An exposed strand edge beside a patch of oily side chains poses a double chemical problem. The strand's backbone offers hydrogen bonds that require precise alignment, while the patch offers nonpolar surface for a partner of matching shape to bury. The target here, a DUF4878 domain-containing protein from Bacillaceae, presents both to an 80-residue minibinder. Every structure below is predicted, and every binding outcome is inferred from those models rather than measured.

Target sequence: MAILCVLAAWFVHSISKSEQEQVIDKFYKSEQEGDFGSSWNLFHSSMKDRFSKNAYVTERSHIYMGHFGVQTFDYEIGNMKKIDDWQNPGTSQKETVYQTEVKLLFKSKFGTFSILQKVYVVKEKEKWVVLWEYENR

Starting binder: QITFTAKPKYISTLDMEFEPNNDNFFEDILELADELGIEFDPDDDDDDDDDDDDELVELIAKIILSALVQRLFFGEDAYQ

Folding the sequences together gives this model.
């Protein structure tokens, strides 16, 4: 009995996704399905200030289908890293956040390319939301 | 060495791997750059060697494509 309990706990732990990883997965799954309104809703407020919802929904589709020539893409979420005392360059407030690198793969009209993007997950008003890192320029 | 006249504004780093799927990939990438009004410094790449040029062309295409992707996919200018 004890051995089975340990194995069961190990199995559940091995397949469990954190809340932080789940929100990233929801974001990119929505993007895969062309539901750019749902992915935009998962952005941190600072991202929503940078990208209006209507513009994001319209232009995201054009980028995938027009410029890249793809209907969808593959993605892989890397290991989550906890960062204490993180400060967004656009704010003075420090907070605990989670970071990963997401690999995106496109079978585009130019050829197959993949990008590796750093993504943050930040808690805002009791919800985990997606934040991209931007240079201050 | 290649120098870009346009700098990425919105993503701090963007690693890219690229594997072209046809002989026209470079022309297609340059056509997209022209459509977006992005200029590249032409002084660096007027060599016409064969085998080594193919690897150089793919490297240049990767660098250009990376810049275009950063502007299109992550740039605030794309969503105005």
């Amino acid at each position: 009995m004890a051995i089975l309990c340990v194995l069961a706990a190990w199995f559940v732990h091995s397949i469990s996704k954190s809340e932080q990883e789940q929100v990233i997965d929801k974001f990119y799954k929505s993007e895969q399905e062309g539901d750019f309104g749902s992915s935009w809703n998962l952005f941190h407020s600072s991202m929503k200030d940078r990208f209006s919802k209507n513009a994001y929904v319209t232009e995201r589709s054009h980028i995938y289908m027009g410029h890249f020539g793809v209907q969808t893409f593959d993605y892989e979420i890397g290991n989550m890293k906890k960062i204490d005392d993180w400060q967004n360059p656009g704010t003075s407030q420090k907070e605990t956040v989670y970071q990963t690198e997401v690999k995106l793969l496109f079978k585009s009209k130019f050829g197959t390319f993949s990008i590796l993007q750093k993504v943050y997950v930040v808690k805002e008003k009791e919800k985990w939301v997606v934040l991209w890192e931007y240079e201050n320029r | 060495q290649i120098t870009f006249t346009a700098k990425p504004k919105y993503i701090s780093t963007l690693d890219m791997e690229f594997e072209p799927n046809n002989d026209n990939f470079f022309e297609d990438i340059l056509e997209l750059a022209d459509e977006l009004g992005i200029e590249f410094d032409p002084d660096d790449d007027d060599d016409d060697d064969d085998d080594d040029d193919d690897e150089l062309v793919e490297l240049i295409a990767k660098i250009i494509l990376s810049a275009l992707v950063q502007r299109l996919f992550f740039g605030e200018d794309a969503y105005q």

The first candidate carries E19D in the binder's strand, and computed binding falls sharply. E19 makes a backbone hydrogen bond with target T112, whereas the variant cannot be placed reliably. Aspartate keeps the charge but is less suited to strands, which may unsettle the pairing.

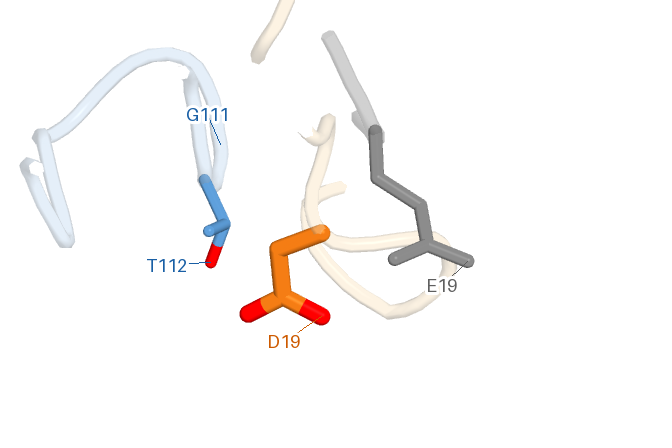
E19D overlaid on the earlier pose near target G111 and T112, with the old side chain gray, the new one orange and target residues blue. Each close-up shows one of several predicted models, with close polar atoms joined by dashes; a bond that most other predictions lack is treated as absent in the text.

E17S, also made on the starting design, is predicted to bind far worse. Binder E17 pairs its backbone with target S114 and forms a salt bridge with target K103. The serine variant finds no convincing binding mode, so that bridge may matter in this particular design.

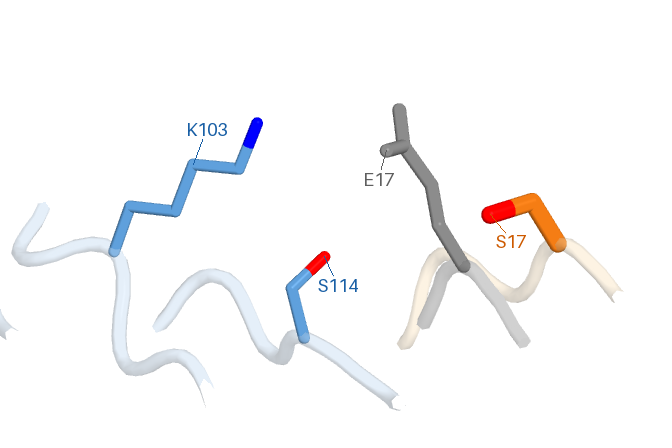
E17S overlaid on the earlier pose, with target K103 and S114.

Combining E19D, N21D and L65Q ranks far lower, again without a dependable pose. Binder loop residue N21 originally rests against target G111, and L65 in the second helix meets target F110 and F113. Polar glutamine seems a poor match for those rings, but E19D alone could account for the drop.

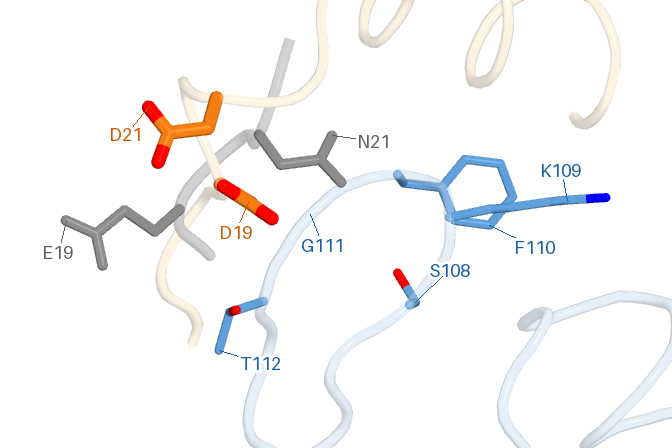
N21D and E19D overlaid on the earlier pose, beside target S108 through T112.

With F73L in the binder's second helix, computed binding goes up, and this candidate becomes the running best. Phenylalanine touches target R60, I63, Y64, F68, L104, F106 and I115. Leucine keeps Y64, F68 and the backbone hydrogen bond to R60. Elsewhere, binder N21 gains a backbone bond with target F110, while binder F74 loses one to target Y134. A smaller nonpolar side chain may let the surfaces settle together more comfortably.

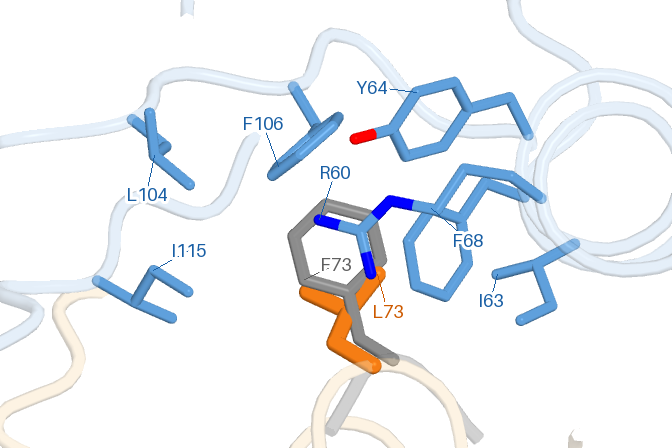
F73L among target R60, I63, Y64, F68, L104, F106 and I115.

Y79F, near the binder's C terminus, is predicted to be harmful. Tyrosine hydrogen-bonds to target R60 and lies against F51, A55, Y56, E59, R60 and I63. Phenylalanine retains only F51 and Y56, suggesting that the hydroxyl holds the ring along the target helix.

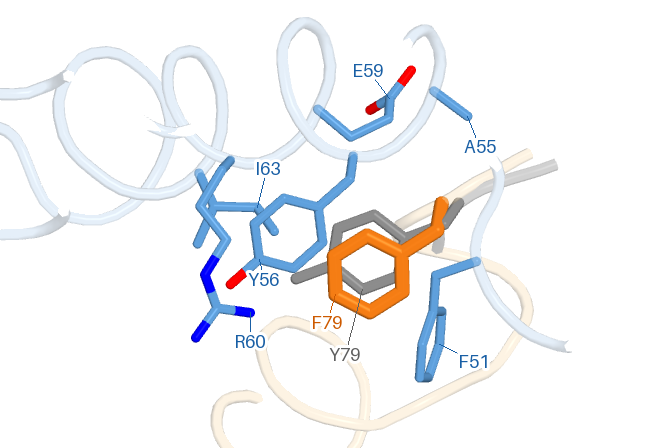
Y79F with target F51, A55, Y56, E59, R60 and I63.

The predicted effect of F18K, in the binder's strand, is strongly negative. F18 nestles against target F110, G111 and F113, and with lysine the model cannot settle on a pose. Replacing a ring with a charge in such nonpolar surroundings is probably costly.

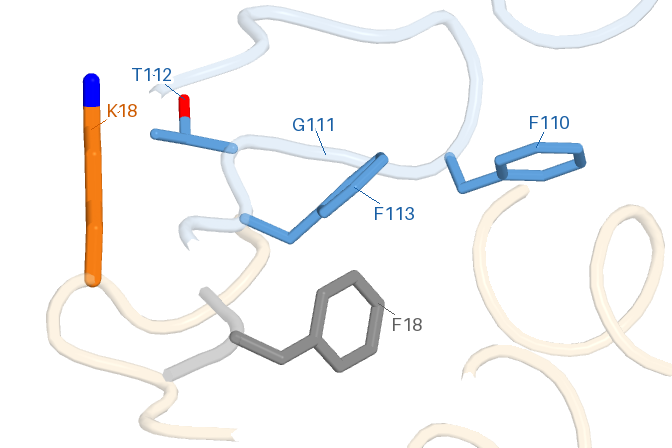
F18K overlaid on the earlier pose, beside target F110 through F113.

L72A shortens a side chain in the binder's second helix and ranks far lower. Leucine spans target I63, H67 and F68, but alanine reaches only I63. The binder shifts, losing E17's backbone bond to target S114 and F18's contacts with target F110 and G111. New polar interactions from binder K9 and Y10 do not compensate. Leucine's bulk appears to help position the whole interface.

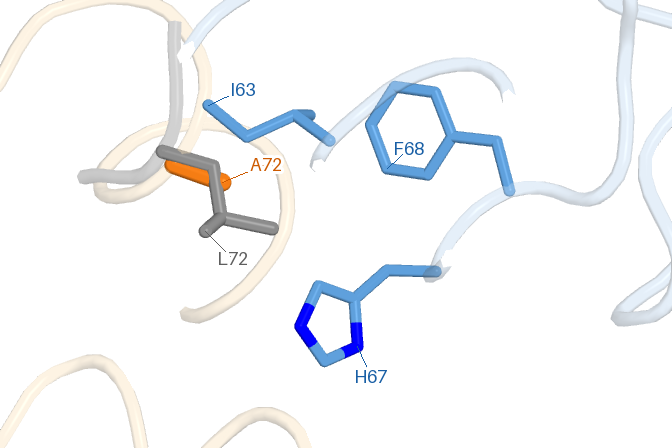
L72A facing target I63, H67 and F68.

E19S is predicted to be harmless but brings no clear gain, so the running best keeps glutamate. Serine preserves the backbone bond with target T112, while some contacts elsewhere rearrange. Neither glutamate's length nor its charge seems essential here. That points to a difficulty specific to aspartate, although E19D was tried without F73L.

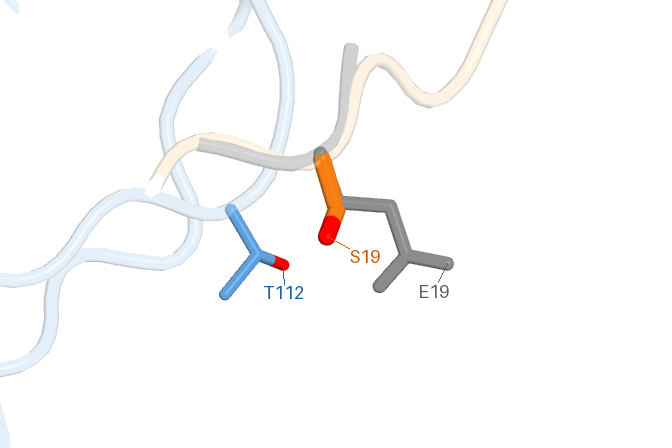
E19S opposite target T112.

Under L73K, computed binding goes down steeply. Leucine's contacts with target Y64 and F68 disappear as the binder moves. Lysine instead lies against target Q117 and hydrogen-bonds to the backbone of L116, while its own backbone bonds to target R50. Binder V69 also leaves target F68 and F113. The aromatic patch seems to accept phenylalanine or leucine but resist a buried charge.

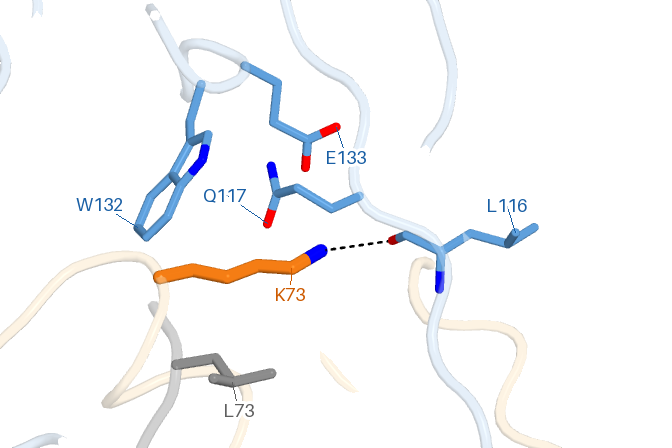
L73K with the old binder overlaid on the new pose, near target L116, Q117, W132 and E133.

The candidate carrying T13V, M16F and E17S is predicted to bind better and becomes the running best. In the binder's loop, T13 has no stable partner, whereas valine reaches target I115. In the strand, F16 meets target F113 and I115 as methionine did, now with an aromatic ring. S17 keeps the backbone pairing with target S114 and adds another hydrogen bond to it.

No single substitution can take the credit. E17S was very damaging alone in the starting design, but the salt bridge to target K103 is already absent before this step. Serine may therefore cost less here, or its companions may offset the cost.

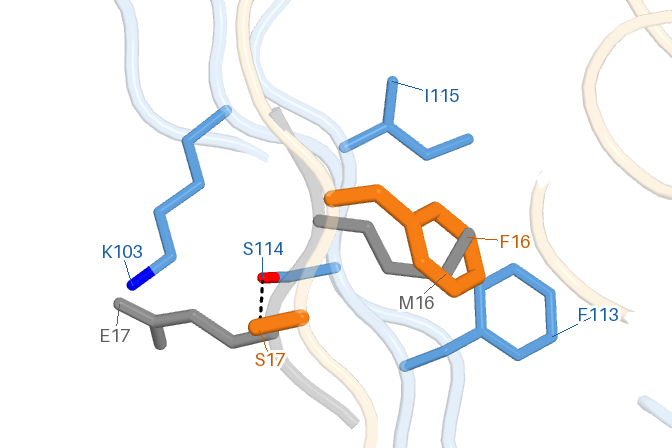
E17S and M16F with target K103, F113, S114 and I115.

F18I ranks lower than the new running best. Isoleucine keeps contact with target G111 and F113 but loses F110, which binder F25 now touches. Being nonpolar seems only part of the job, with phenylalanine's broad ring providing extra reach.

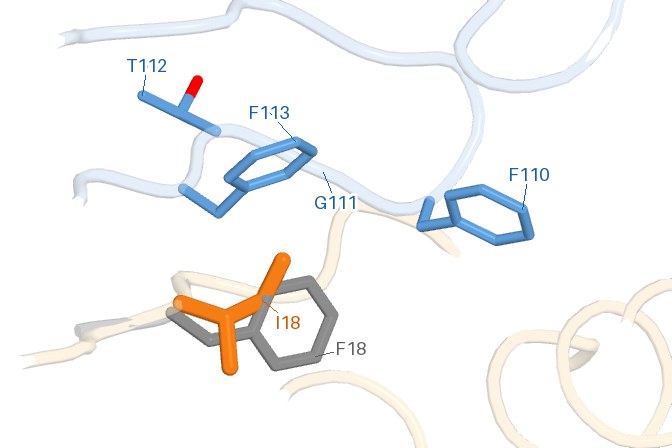
F18I beside target F110, G111, T112 and F113.

L59R, in the binder's second helix, leaves computed binding about the same and is not kept. Neither side chain consistently meets the target, which probably explains why a charge is tolerated, although binder L72 loses contact with target F68.

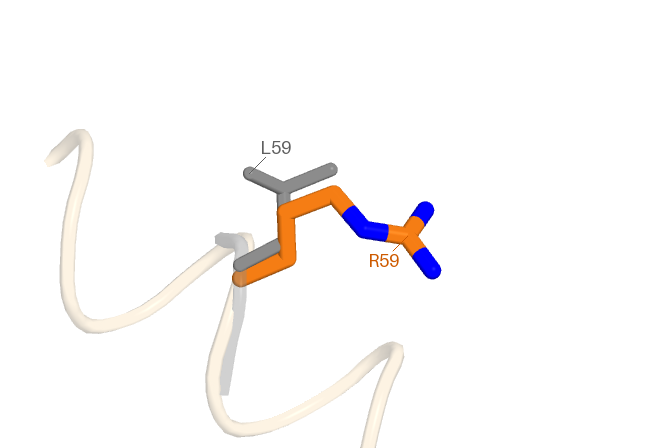
L59R, with no target residue close enough to draw.

Together, N21A, I29V and A78L are predicted to be very harmful. Binder position 21 trades target G111 for contact and a backbone bond with F110. In the first helix, V29 still touches target F110, and loop position 78 only grazes target E59 before and after. Farther away, binder I11 loses target E133, Y134 and E135, though binder K9 and F74 gain contacts. These mixed changes do not clearly explain so large a drop.

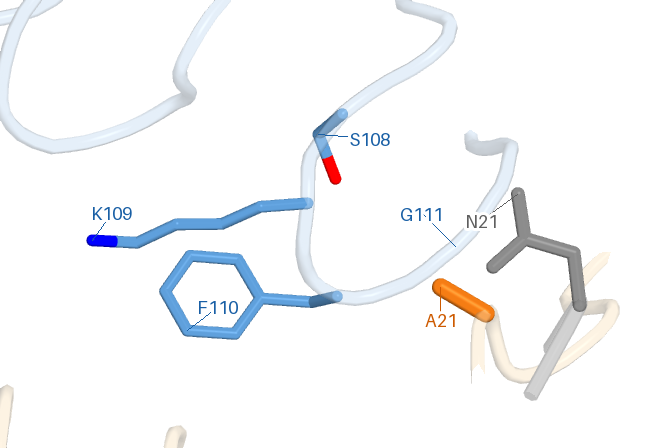
N21A near target S108, K109, F110 and G111.

The combination of I11K, L14Y and L72T is predicted to bind far worse. In the binder's loop, K11 gains a salt bridge with target E133 but loses Y134. In the strand, Y14 keeps its backbone bond to target L116 and adds a hydrogen bond to K118, while giving up packing against E101 and L116. T72 loses target H67 and F68, just as alanine did. That makes L72T a plausible cause, though it is not isolated.

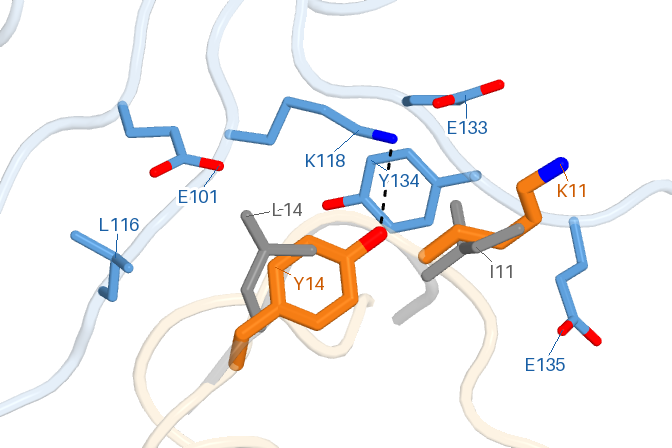
L14Y and I11K with target E101, L116, K118, E133, Y134 and E135.

With L14F, E19D and F74L, the predicted effect is strongly negative. In the running best, L14 and E19 pair with target L116 and T112, while F74 in the second helix leans on target Q117 and W132. The variant yields no trustworthy pose for comparison. E19D is again a suspect, leaving the other substitutions unresolved.

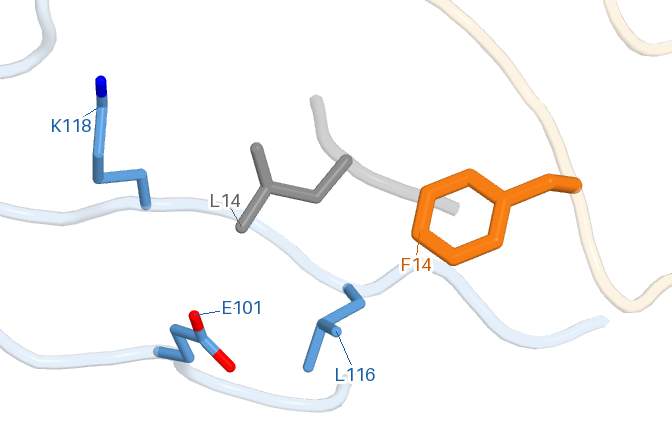
L14F overlaid on the earlier pose, near target E101, L116 and K118.

I11A ranks about level with the running best and is not carried forward. Isoleucine sits against target E133, Y134 and E135, while alanine only brushes Q117, W132, E133 and Y134. This loop side chain apparently contributes little despite its contacts.

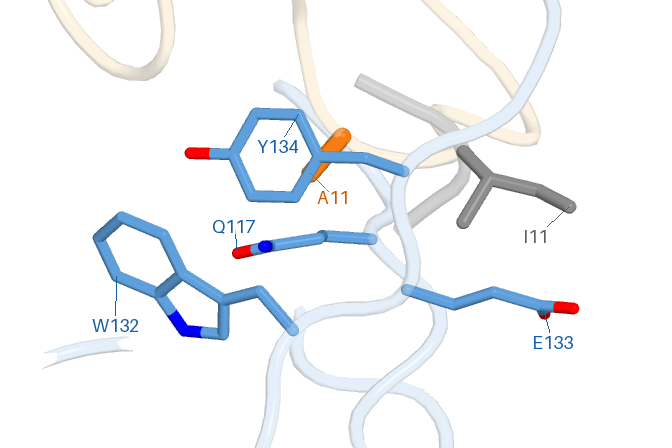
I11A with the old binder overlaid on the new pose, near target Q117, W132, E133 and Y134.

The overall best design carries T13V, M16F, E17S and F73L. It is predicted to bind far better than the start, with a confidently modelled interface.

Final binder: QITFTAKPKYISVLDFSFEPNNDNFFEDILELADELGIEFDPDDDDDDDDDDDDELVELIAKIILSALVQRLLFGEDAYQ

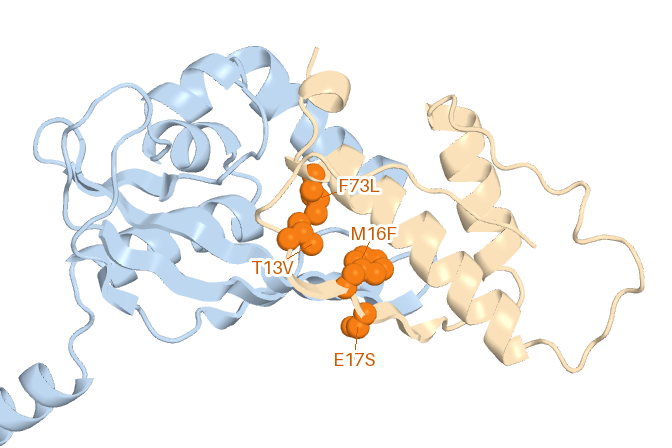
The final complex, with the target pale blue, the binder pale orange and side chains that differ from the start as orange spheres.

For this target, the predictions favor a binder strand that pairs with target T112, S114 and L116, flanked by nonpolar side chains. Binder V13 and F16 cover target I115 and are favored as a set with S17. Binder position 18 does best with phenylalanine against target F110 and F113, and position 19 accepts glutamate or serine. Against the target's helical face, the models prefer leucine at binder positions 72 and 73, plus a tyrosine at 79 that can hydrogen-bond to target R60.

Binder positions 11 and 59 look more forgiving. The predictions argue against aspartate at 19, lysine at 18 or 73, a small side chain at 72, and removing the hydroxyl at 79.